Fitting an antibody to a charged face of a Methanosarcina restriction endonuclease

How can an antibody grip a surface where acids, lysines and hydrophobic side chains lie close together? Covering a greasy patch releases water favorably, but covering a charge beside it is costly unless the binder supplies a polar partner. That was the problem posed by this site on a restriction endonuclease from an unclassified Methanosarcina, whose sequence here may represent just one domain.

The target: MDGYKFEEFMKCVYEDLGYSVYHTPFSGDQGADLILTSKRKTKIAVQVKRYSGKVSNSAVQEVVAAKGFYKCTEGIVVTNSYFTDSAKQLAEANFIDLVDRNELEKLINTIHD

The starting antibody Fv: VH: EVQLVESGGGLVQPGGSLRLSCAASGFTIENRFMHWVRQSPGKGLEWVARINTYSDSTRYADSVKGRFTISADTSKNTAYLQMNSLRAEDTAIYYCSRGLIFTDGSLRYWGQGTLVTVSS VL: DIQMTQSPILLSASVGDRVTITCRASQDISNSLAWYQQRTNGSPRLLIYSATSLQSGVPSRFSGSRSGTDFTLTISSLQPEDIADYYCQQYYKLPFTFGAGTKVEIK

The predicted pose of the binder on its target:
């Protein structure tokens, strides 16, 4: 459960950006923690990872599956940490955006700016 | 394979107009920040315009505001730069580029560029 | 607007040399700095993002570092294919701004 408060924080971040946010049920998870709906009605699957170490390609695999299950057009993995090279390679191959600690800081600063 | 292909450049007289296109393949431009950046011998690399395709929000450099319009057609997976009231200082190679979802991040992918020459 | 002061303008070095290019921001930009390579007749190619993060497919001889508002691109062992112009760019806030560039050549 150490990532749930981070998920709630990320929900608030995306709501502030103007998305409608659905927080998926914790148990029975289909590979996404949040489902965003844009003003253009596109859906985005988001996997949120709070780790002390690097996030592996398994997180990318999960969000790819979630795109199918939730019928999303985009997938994102967000972390307060960094990604392994294999995660970056798999994300590029599957068109998944990766938001590491540095890009997350940029996103948060964009909201406050 | 991610590709961005710019087109529509050419020679135009001052006061004229051009429309640049940026056709994307290997990704969808939905939910992206799409940018135009230009490069000239006099000013080097200069950011020109940005569109946020999920909100249709646009931003422009002061030097082009009121004269240029960035737009996107997600059904054609193409971004555009409409350039009106062109001036000699608009002469440059124009690149389109892609950012990350939700962030005005680094410009990860660039097209080959299209040359715009504004001359009498 | 945020000014990016890049140096040197021209860098001449031998194959195998350690090469260092610097860029100073006129204000704090956090880690929102990128480095680009541009070969003759080519378009810019992202090397480093977030000041220190290596872009996928970029050789590990490239690295980036930050000290306050001073940013550095390092090539640990210069190769012939690294002959190019190099640019820093801040993306902390619009308008995005670029350094004037550094031409790297083999002597």

Nothing was measured in a lab, so every structure and outcome was a computer prediction. Numbering ran sequentially along each chain. I will mark antibody residues VH or VL; all others belong to the target.

In the starting model, VH Arg32 and VH Arg98 formed salt bridges with the target's Asp97, while VH Phe102 lay against a hydrophobic patch around Tyr14, Tyr19 and Ile76. VL met the helix bearing Asn102, Glu103 and Lys106. Each design was built on the best so far, the incumbent, and compared with it.

We began with VH p.Arg32Tyr and VL p.Ser32Thr: predicted binding improved greatly. In CDR-H1, the arginine's salt bridges to Glu74 and Asp97 became tyrosine hydrogen bonds to the same acids, and VH Thr28 gained a backbone hydrogen bond to Glu74. VL Thr32 only grazed Lys106, as the serine had. A rigid ring may have presented its donor more economically than a flexible arginine, though the mutations were not separated. Both entered the incumbent.

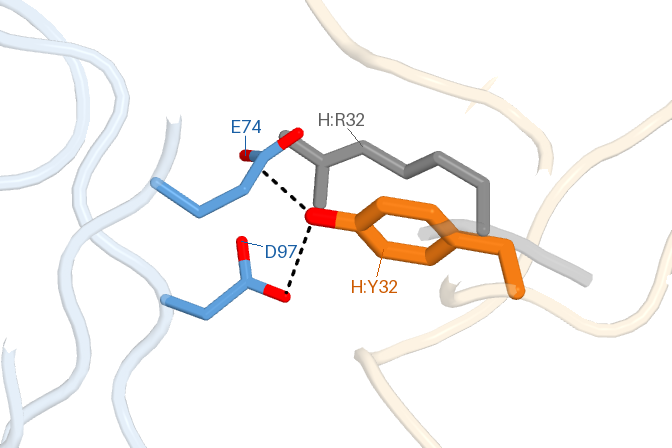
VH p.Arg32Tyr beside Glu74 and Asp97, with the old side chain gray, the new one orange and target residues blue. Throughout, dashed lines are the polar contacts of just the one model drawn; only those that persist from model to model count as bonds in the text.

The pair VH p.Asn31Asp and VL p.Ser50Gly was expected to weaken binding severely. The aspartate kept the hydrogen bond to Tyr19 but brought a negative charge close to Glu74. In CDR-L2, glycine made a backbone hydrogen bond to Asn102 but lacked the serine hydroxyl that had bonded to Glu103. Either could have hurt, and both were dropped.

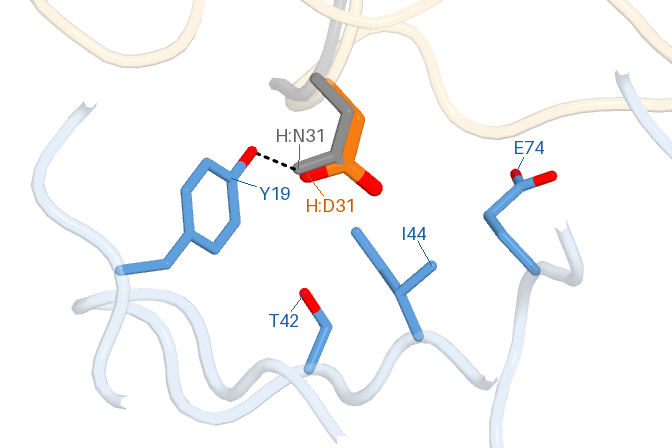
VH p.Asn31Asp with Tyr19, Thr42, Ile44 and Glu74.

Owing to VH p.Phe102His and VL p.Phe96Trp, the modelled complex strengthened. The CDR-H3 histidine gave up phenylalanine's contacts with Leu36, Ile44 and Ile76, but stayed against Tyr14, Leu17 and Tyr19, reached Leu107 and hydrogen-bonded to Tyr19. A polar ring plausibly suited a patch edged with hydroxyls. The tryptophan merely brushed Lys106, but could not be denied a share of the credit. Both were carried forward.

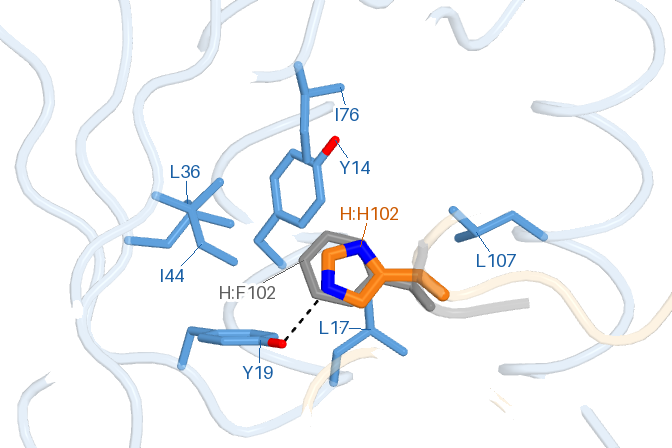
VH p.Phe102His among Tyr14, Leu17, Tyr19, Leu36, Ile44, Ile76 and Leu107.

Our model estimated that VH p.Tyr54Gly with VH p.Gly105Tyr sharply diminished binding. The CDR-H2 tyrosine had rested on Gly18, Tyr19, Ser38 and Lys39, hydrogen-bonding to the target backbone, whereas VH Gly105 had made no lasting contact. The variant could not be placed reliably, so the lost ring was only a suspect. The incumbent stayed.

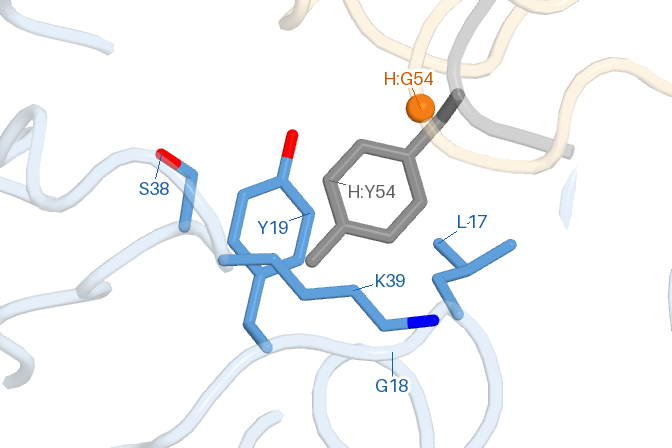
VH p.Tyr54Gly near Leu17, Gly18, Tyr19, Ser38 and Lys39.

Assuming the antibody acquired VH p.Thr28Tyr and VH p.Gly105Pro, the complex was predicted to be far less stable. VH Thr28 had bonded to Glu74 through its backbone. A bulky ring might have disturbed that approach, or proline might have distorted CDR-H3, but no trustworthy pose emerged to tell us. Neither was kept.

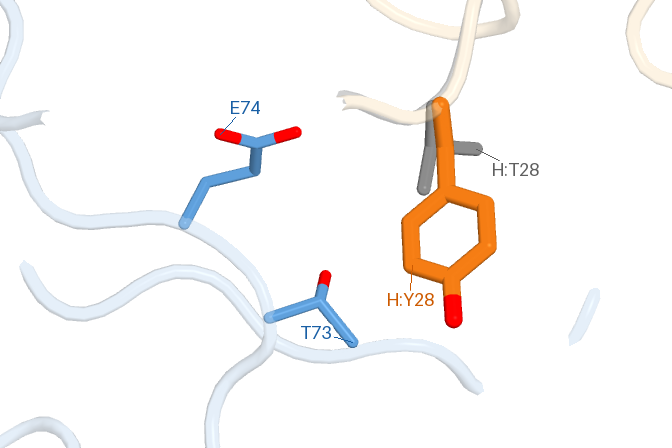
VH p.Thr28Tyr near Thr73 and Glu74, with the variant laid onto the earlier design's pose.

With the incumbent as the baseline, VH p.Leu100Phe and VL p.Ser56Ile lowered predicted affinity. The CDR-H3 leucine had touched Asp97, Val99 and Glu103; phenylalanine retained only Glu103. In CDR-L2, isoleucine lay along Lys88, Gln89 and Glu92 but forfeited the serine's hydrogen bonds to Glu92 and the Lys88 backbone. VH Arg108 also switched its salt bridge from Glu103 to Glu92. The added hydrophobic bulk apparently failed to repay the losses, and the design was set aside.

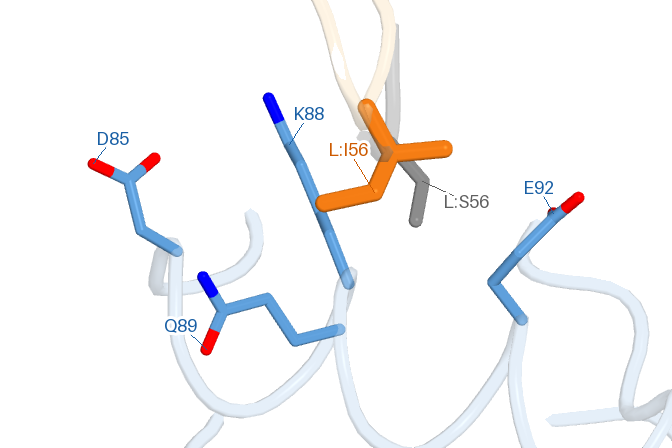
VL p.Ser56Ile with Asp85, Lys88, Gln89 and Glu92.

Next came VH p.Tyr32Lys alone: computed binding deteriorated steeply. Lysine formed a salt bridge to Glu74, but the tyrosine had hydrogen-bonded to both Glu74 and Asp97 and packed against Glu74. Taken with the starting arginine, this suggested that a well-placed neutral ring served these acids better than a long, flexible cation. The tyrosine stayed.

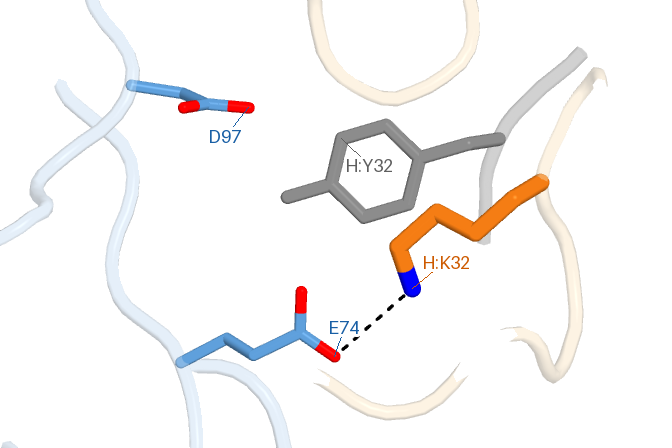
VH p.Tyr32Lys beside Glu74 and Asp97.

Combining VH p.Tyr32Leu with VH p.Arg98Tyr was expected to weaken binding drastically. Leucine could not replace the tyrosine's hydrogen bonds, and removing the CDR-H3 arginine eliminated its salt bridge to Asp97. That acid probably lost both polar partners at once, although the model settled on no dependable arrangement. Both mutations were discarded.

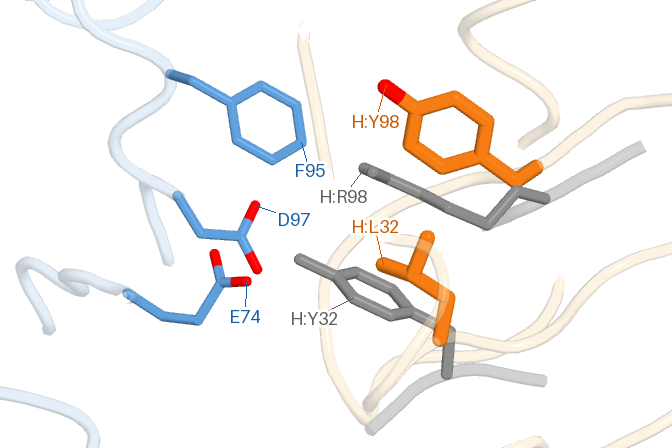
VH p.Tyr32Leu and VH p.Arg98Tyr with Glu74, Phe95 and Asp97.

With VH p.Ser106Glu, the modelled complex stayed about as stable as before. The CDR-H3 serine had scarcely reached Glu103, and glutamate put a like charge near it. Perhaps solvent screened the repulsion, or a new hydrogen bond from VH Tyr109 to Glu92 offset it. The incumbent was retained.

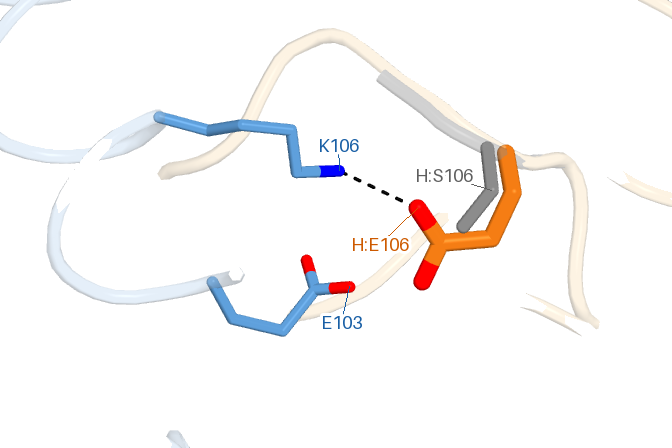
VH p.Ser106Glu near Glu103 and Lys106.

Our model estimated that VH p.Gly105Glu and VL p.Ser53Glu diminished binding. Where glycine had made no stable contact, VH Glu105 pressed against Lys106 and the like-charged Glu103. VL Glu53, replacing a peripheral serine, gained a salt bridge to Lys88 but sat near Asp100. Each new acid thus met a lysine and another acid, and repulsion may have prevailed. VL Ser50 also lost its bond to Glu103. Neither mutation was adopted.

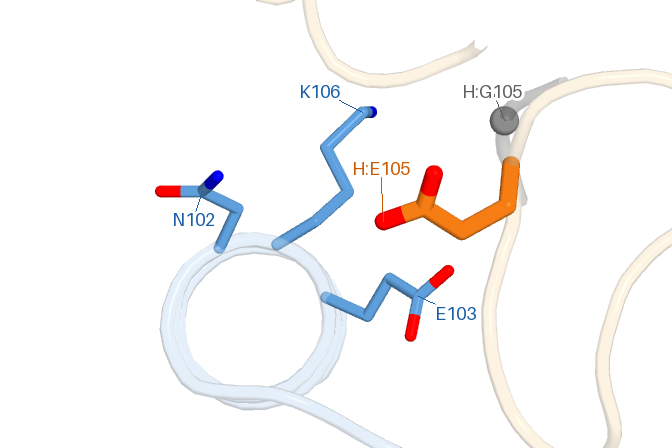
VH p.Gly105Glu with Asn102, Glu103 and Lys106.

Given VL p.Tyr91Trp, the complex was predicted to be less stable. This CDR-L3 position kept its packing and backbone hydrogen bond with Lys106. Around it, however, VL Asn31 lost its bond to Asn102, VL Tyr49 left Glu103 and VH Thr103 left Lys106. The larger ring may have nudged its neighbors off the helix, and it was not retained.

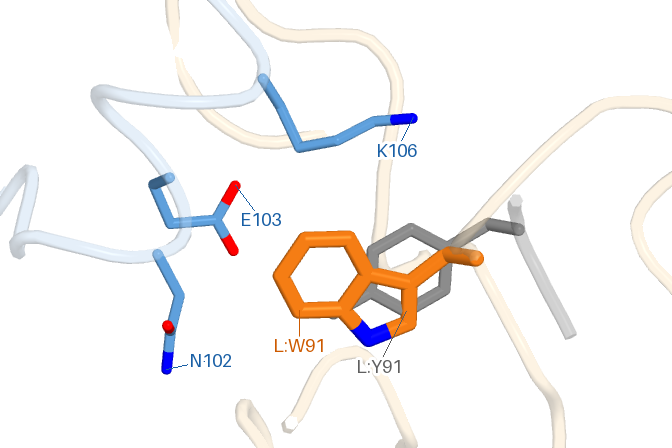
VL p.Tyr91Trp beside Asn102, Glu103 and Lys106.

Against the incumbent, VH p.Phe33Tyr and VL p.Tyr49Trp lowered computed affinity. In CDR-H1, packing on Thr110 dwindled to a glancing touch. The VL framework tryptophan lay against Asp100 and Glu103 but lacked the tyrosine's hydrogen bond to Asp100, and nearby VL Leu54 and VL Ser56 lost hydrogen bonds to Lys88. Either ring could have been responsible, and both were left behind.

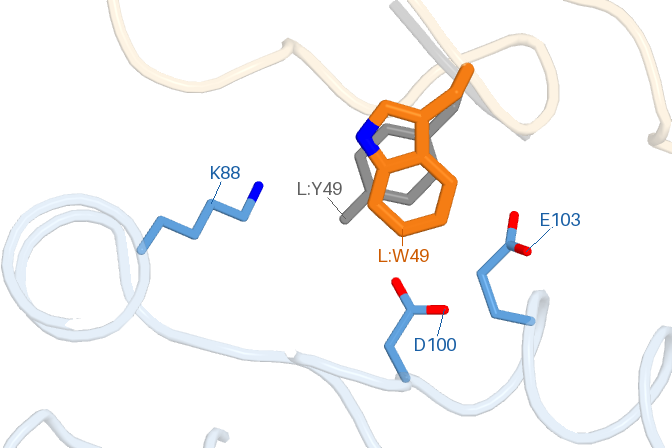
VL p.Tyr49Trp with Lys88, Asp100 and Glu103.

Then came VH p.Thr28Asn with VH p.Asp104Ala: predicted binding deteriorated badly. Asparagine preserved the backbone bond to Glu74 and added hydrogen bonds to Thr73 and Glu74. Alanine removed only a marginal contact with Lys106, although VH Arg108 lost its salt bridge to Glu103 and VH Leu100 left Val99. The contacts did not readily explain so large a fall; the aspartate may have helped shape CDR-H3. The incumbent stood.

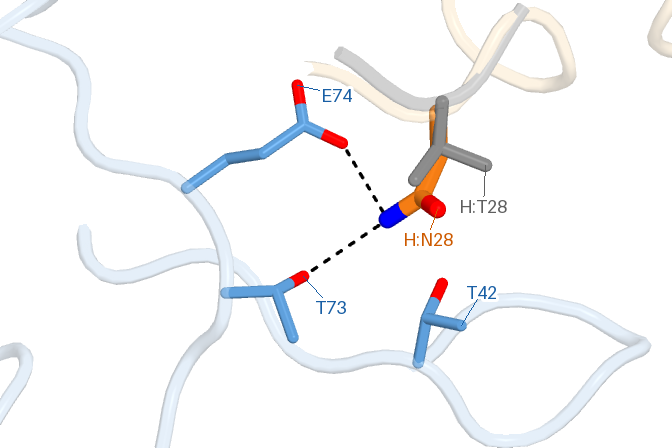
VH p.Thr28Asn near Thr42, Thr73 and Glu74.

The single mutation VH p.Thr53Val was expected to improve binding. Neither residue at this CDR-H2 position made sustained contact with the target, but elsewhere VH Thr28 gained a further hydrogen bond to Glu74, and VH Tyr109 one to Glu92. Exchanging a hydroxyl for a methyl may have settled the loop beside VH Tyr54, though any such effect was indirect. This design became the incumbent.

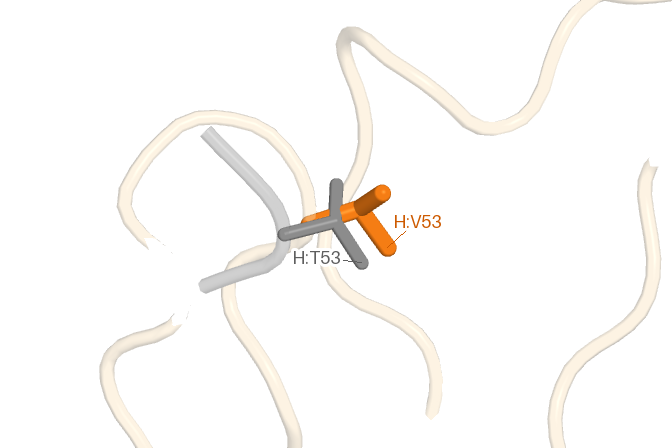
VH p.Thr53Val, with no target residue close enough to be drawn.

With VH p.Thr28Ser, the computed complex remained essentially as stable as before. Serine kept the backbone hydrogen bond to Glu74 and lost the threonine's additional one, which suggested that the extra bond contributed little. The threonine was kept.

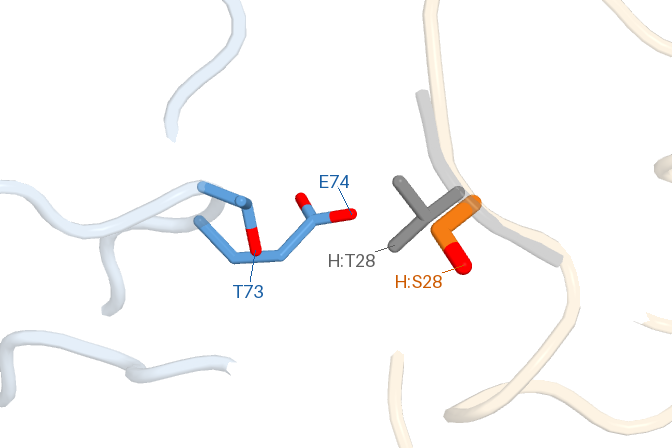
VH p.Thr28Ser beside Thr73 and Glu74.

Our model estimated that VH p.Ile101Pro and VH p.Arg108Glu greatly diminished binding. The isoleucine had nestled against Ile76 and Asp97, and the arginine had paired with Glu103. Proline would constrain CDR-H3, while glutamate would turn attraction into repulsion. With no credible pose, both explanations remained conjecture, and the pair was rejected.

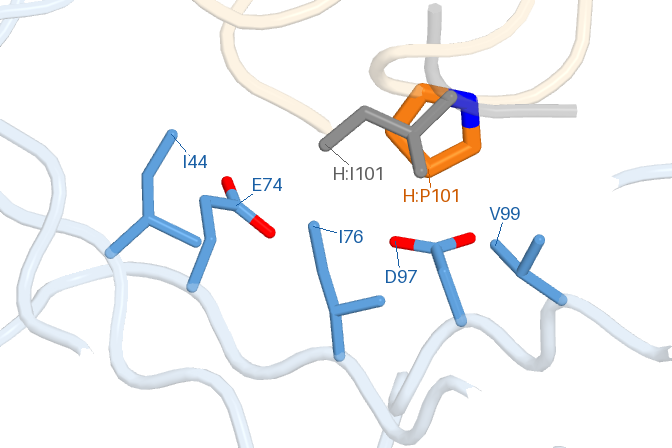
VH p.Ile101Pro with Ile44, Glu74, Ile76, Asp97 and Val99.

Assuming the antibody acquired VL p.Tyr49Phe and VL p.Tyr91Arg, the predicted complex was much less stable. VL position 49 was only loosely in touch before and after. Arginine turned the hydrogen bond to Glu103 into a salt bridge, but lost the backbone bond to Lys106 and put positive charge beside it. VH Tyr32 also let go of Asp97. A neutral residue seemed better suited between opposite charges, though arginine was not tested alone. Neither mutation was carried forward.

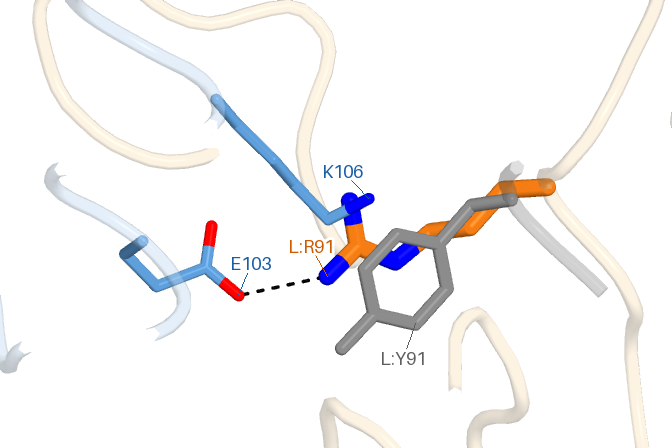
VL p.Tyr91Arg beside Glu103 and Lys106.

Relative to the incumbent, VH p.Tyr54Ala lowered predicted affinity sharply. The tyrosine's packing from Gly18 and Tyr19 across to Ser38 and Lys39 vanished, along with its hydrogen bonds, leaving alanine just skimming Leu17. This isolated what the glycine design had only suggested: the tyrosine appeared to be an anchor. It stayed.

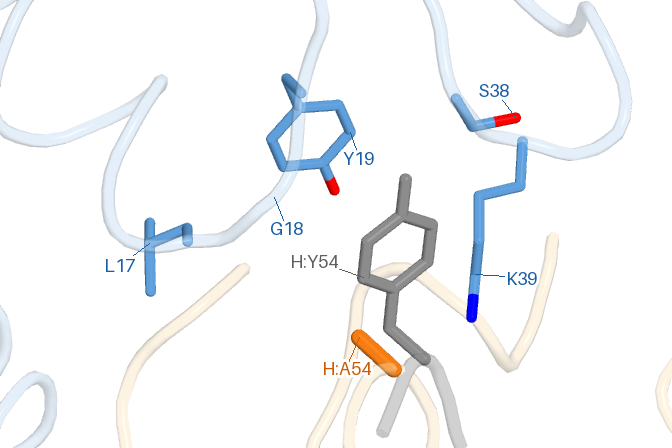
VH p.Tyr54Ala near Leu17, Gly18, Tyr19, Ser38 and Lys39.

The best design overall therefore carried VH p.Arg32Tyr, VH p.Thr53Val, VH p.Phe102His, VL p.Ser32Thr and VL p.Phe96Trp. Its interface was modelled with confidence, and its predicted binding far exceeded that of the start.

Its sequence: VH: EVQLVESGGGLVQPGGSLRLSCAASGFTIENYFMHWVRQSPGKGLEWVARINVYSDSTRYADSVKGRFTISADTSKNTAYLQMNSLRAEDTAIYYCSRGLIHTDGSLRYWGQGTLVTVSS VL: DIQMTQSPILLSASVGDRVTITCRASQDISNTLAWYQQRTNGSPRLLIYSATSLQSGVPSRFSGSRSGTDFTLTISSLQPEDIADYYCQQYYKLPWTFGAGTKVEIK

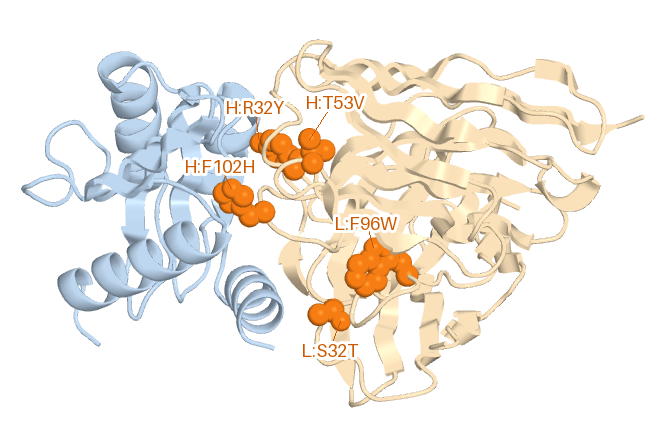
The whole final complex, with the target pale blue, the binder pale orange and side chains that differ from the start as orange spheres.

So what did this target want? The predictions favored tyrosines that both packed and hydrogen-bonded: VH Tyr32 at Glu74 and Asp97, VH Tyr54 at the loops bearing Gly18 and Lys39, and VL Tyr91 at Glu103 and Lys106. Single mutations supported each, and also favored valine over threonine at VH 53, away from the contact surface.

On less direct evidence, the predictions favored a polar ring at VH 102 against Tyr19, aliphatic side chains at VH 100 and 101 along the strands bearing Ile76 and Val99, arginines at VH 98 and 108 facing Asp97 and Glu103, and serines at VL 50 and 56. Serine was tolerated at VH 28, as was glutamate at VH 106.

They disfavored shrinking VH Tyr54, enlarging VL Tyr91 and putting a long cation at VH 32. Designs that replaced VH Gly105 or put proline into CDR-H3 also fared poorly, though always with a second mutation. Above all, a new salt bridge was no guarantee of better predicted binding, especially where the added charge also met a like charge on the target.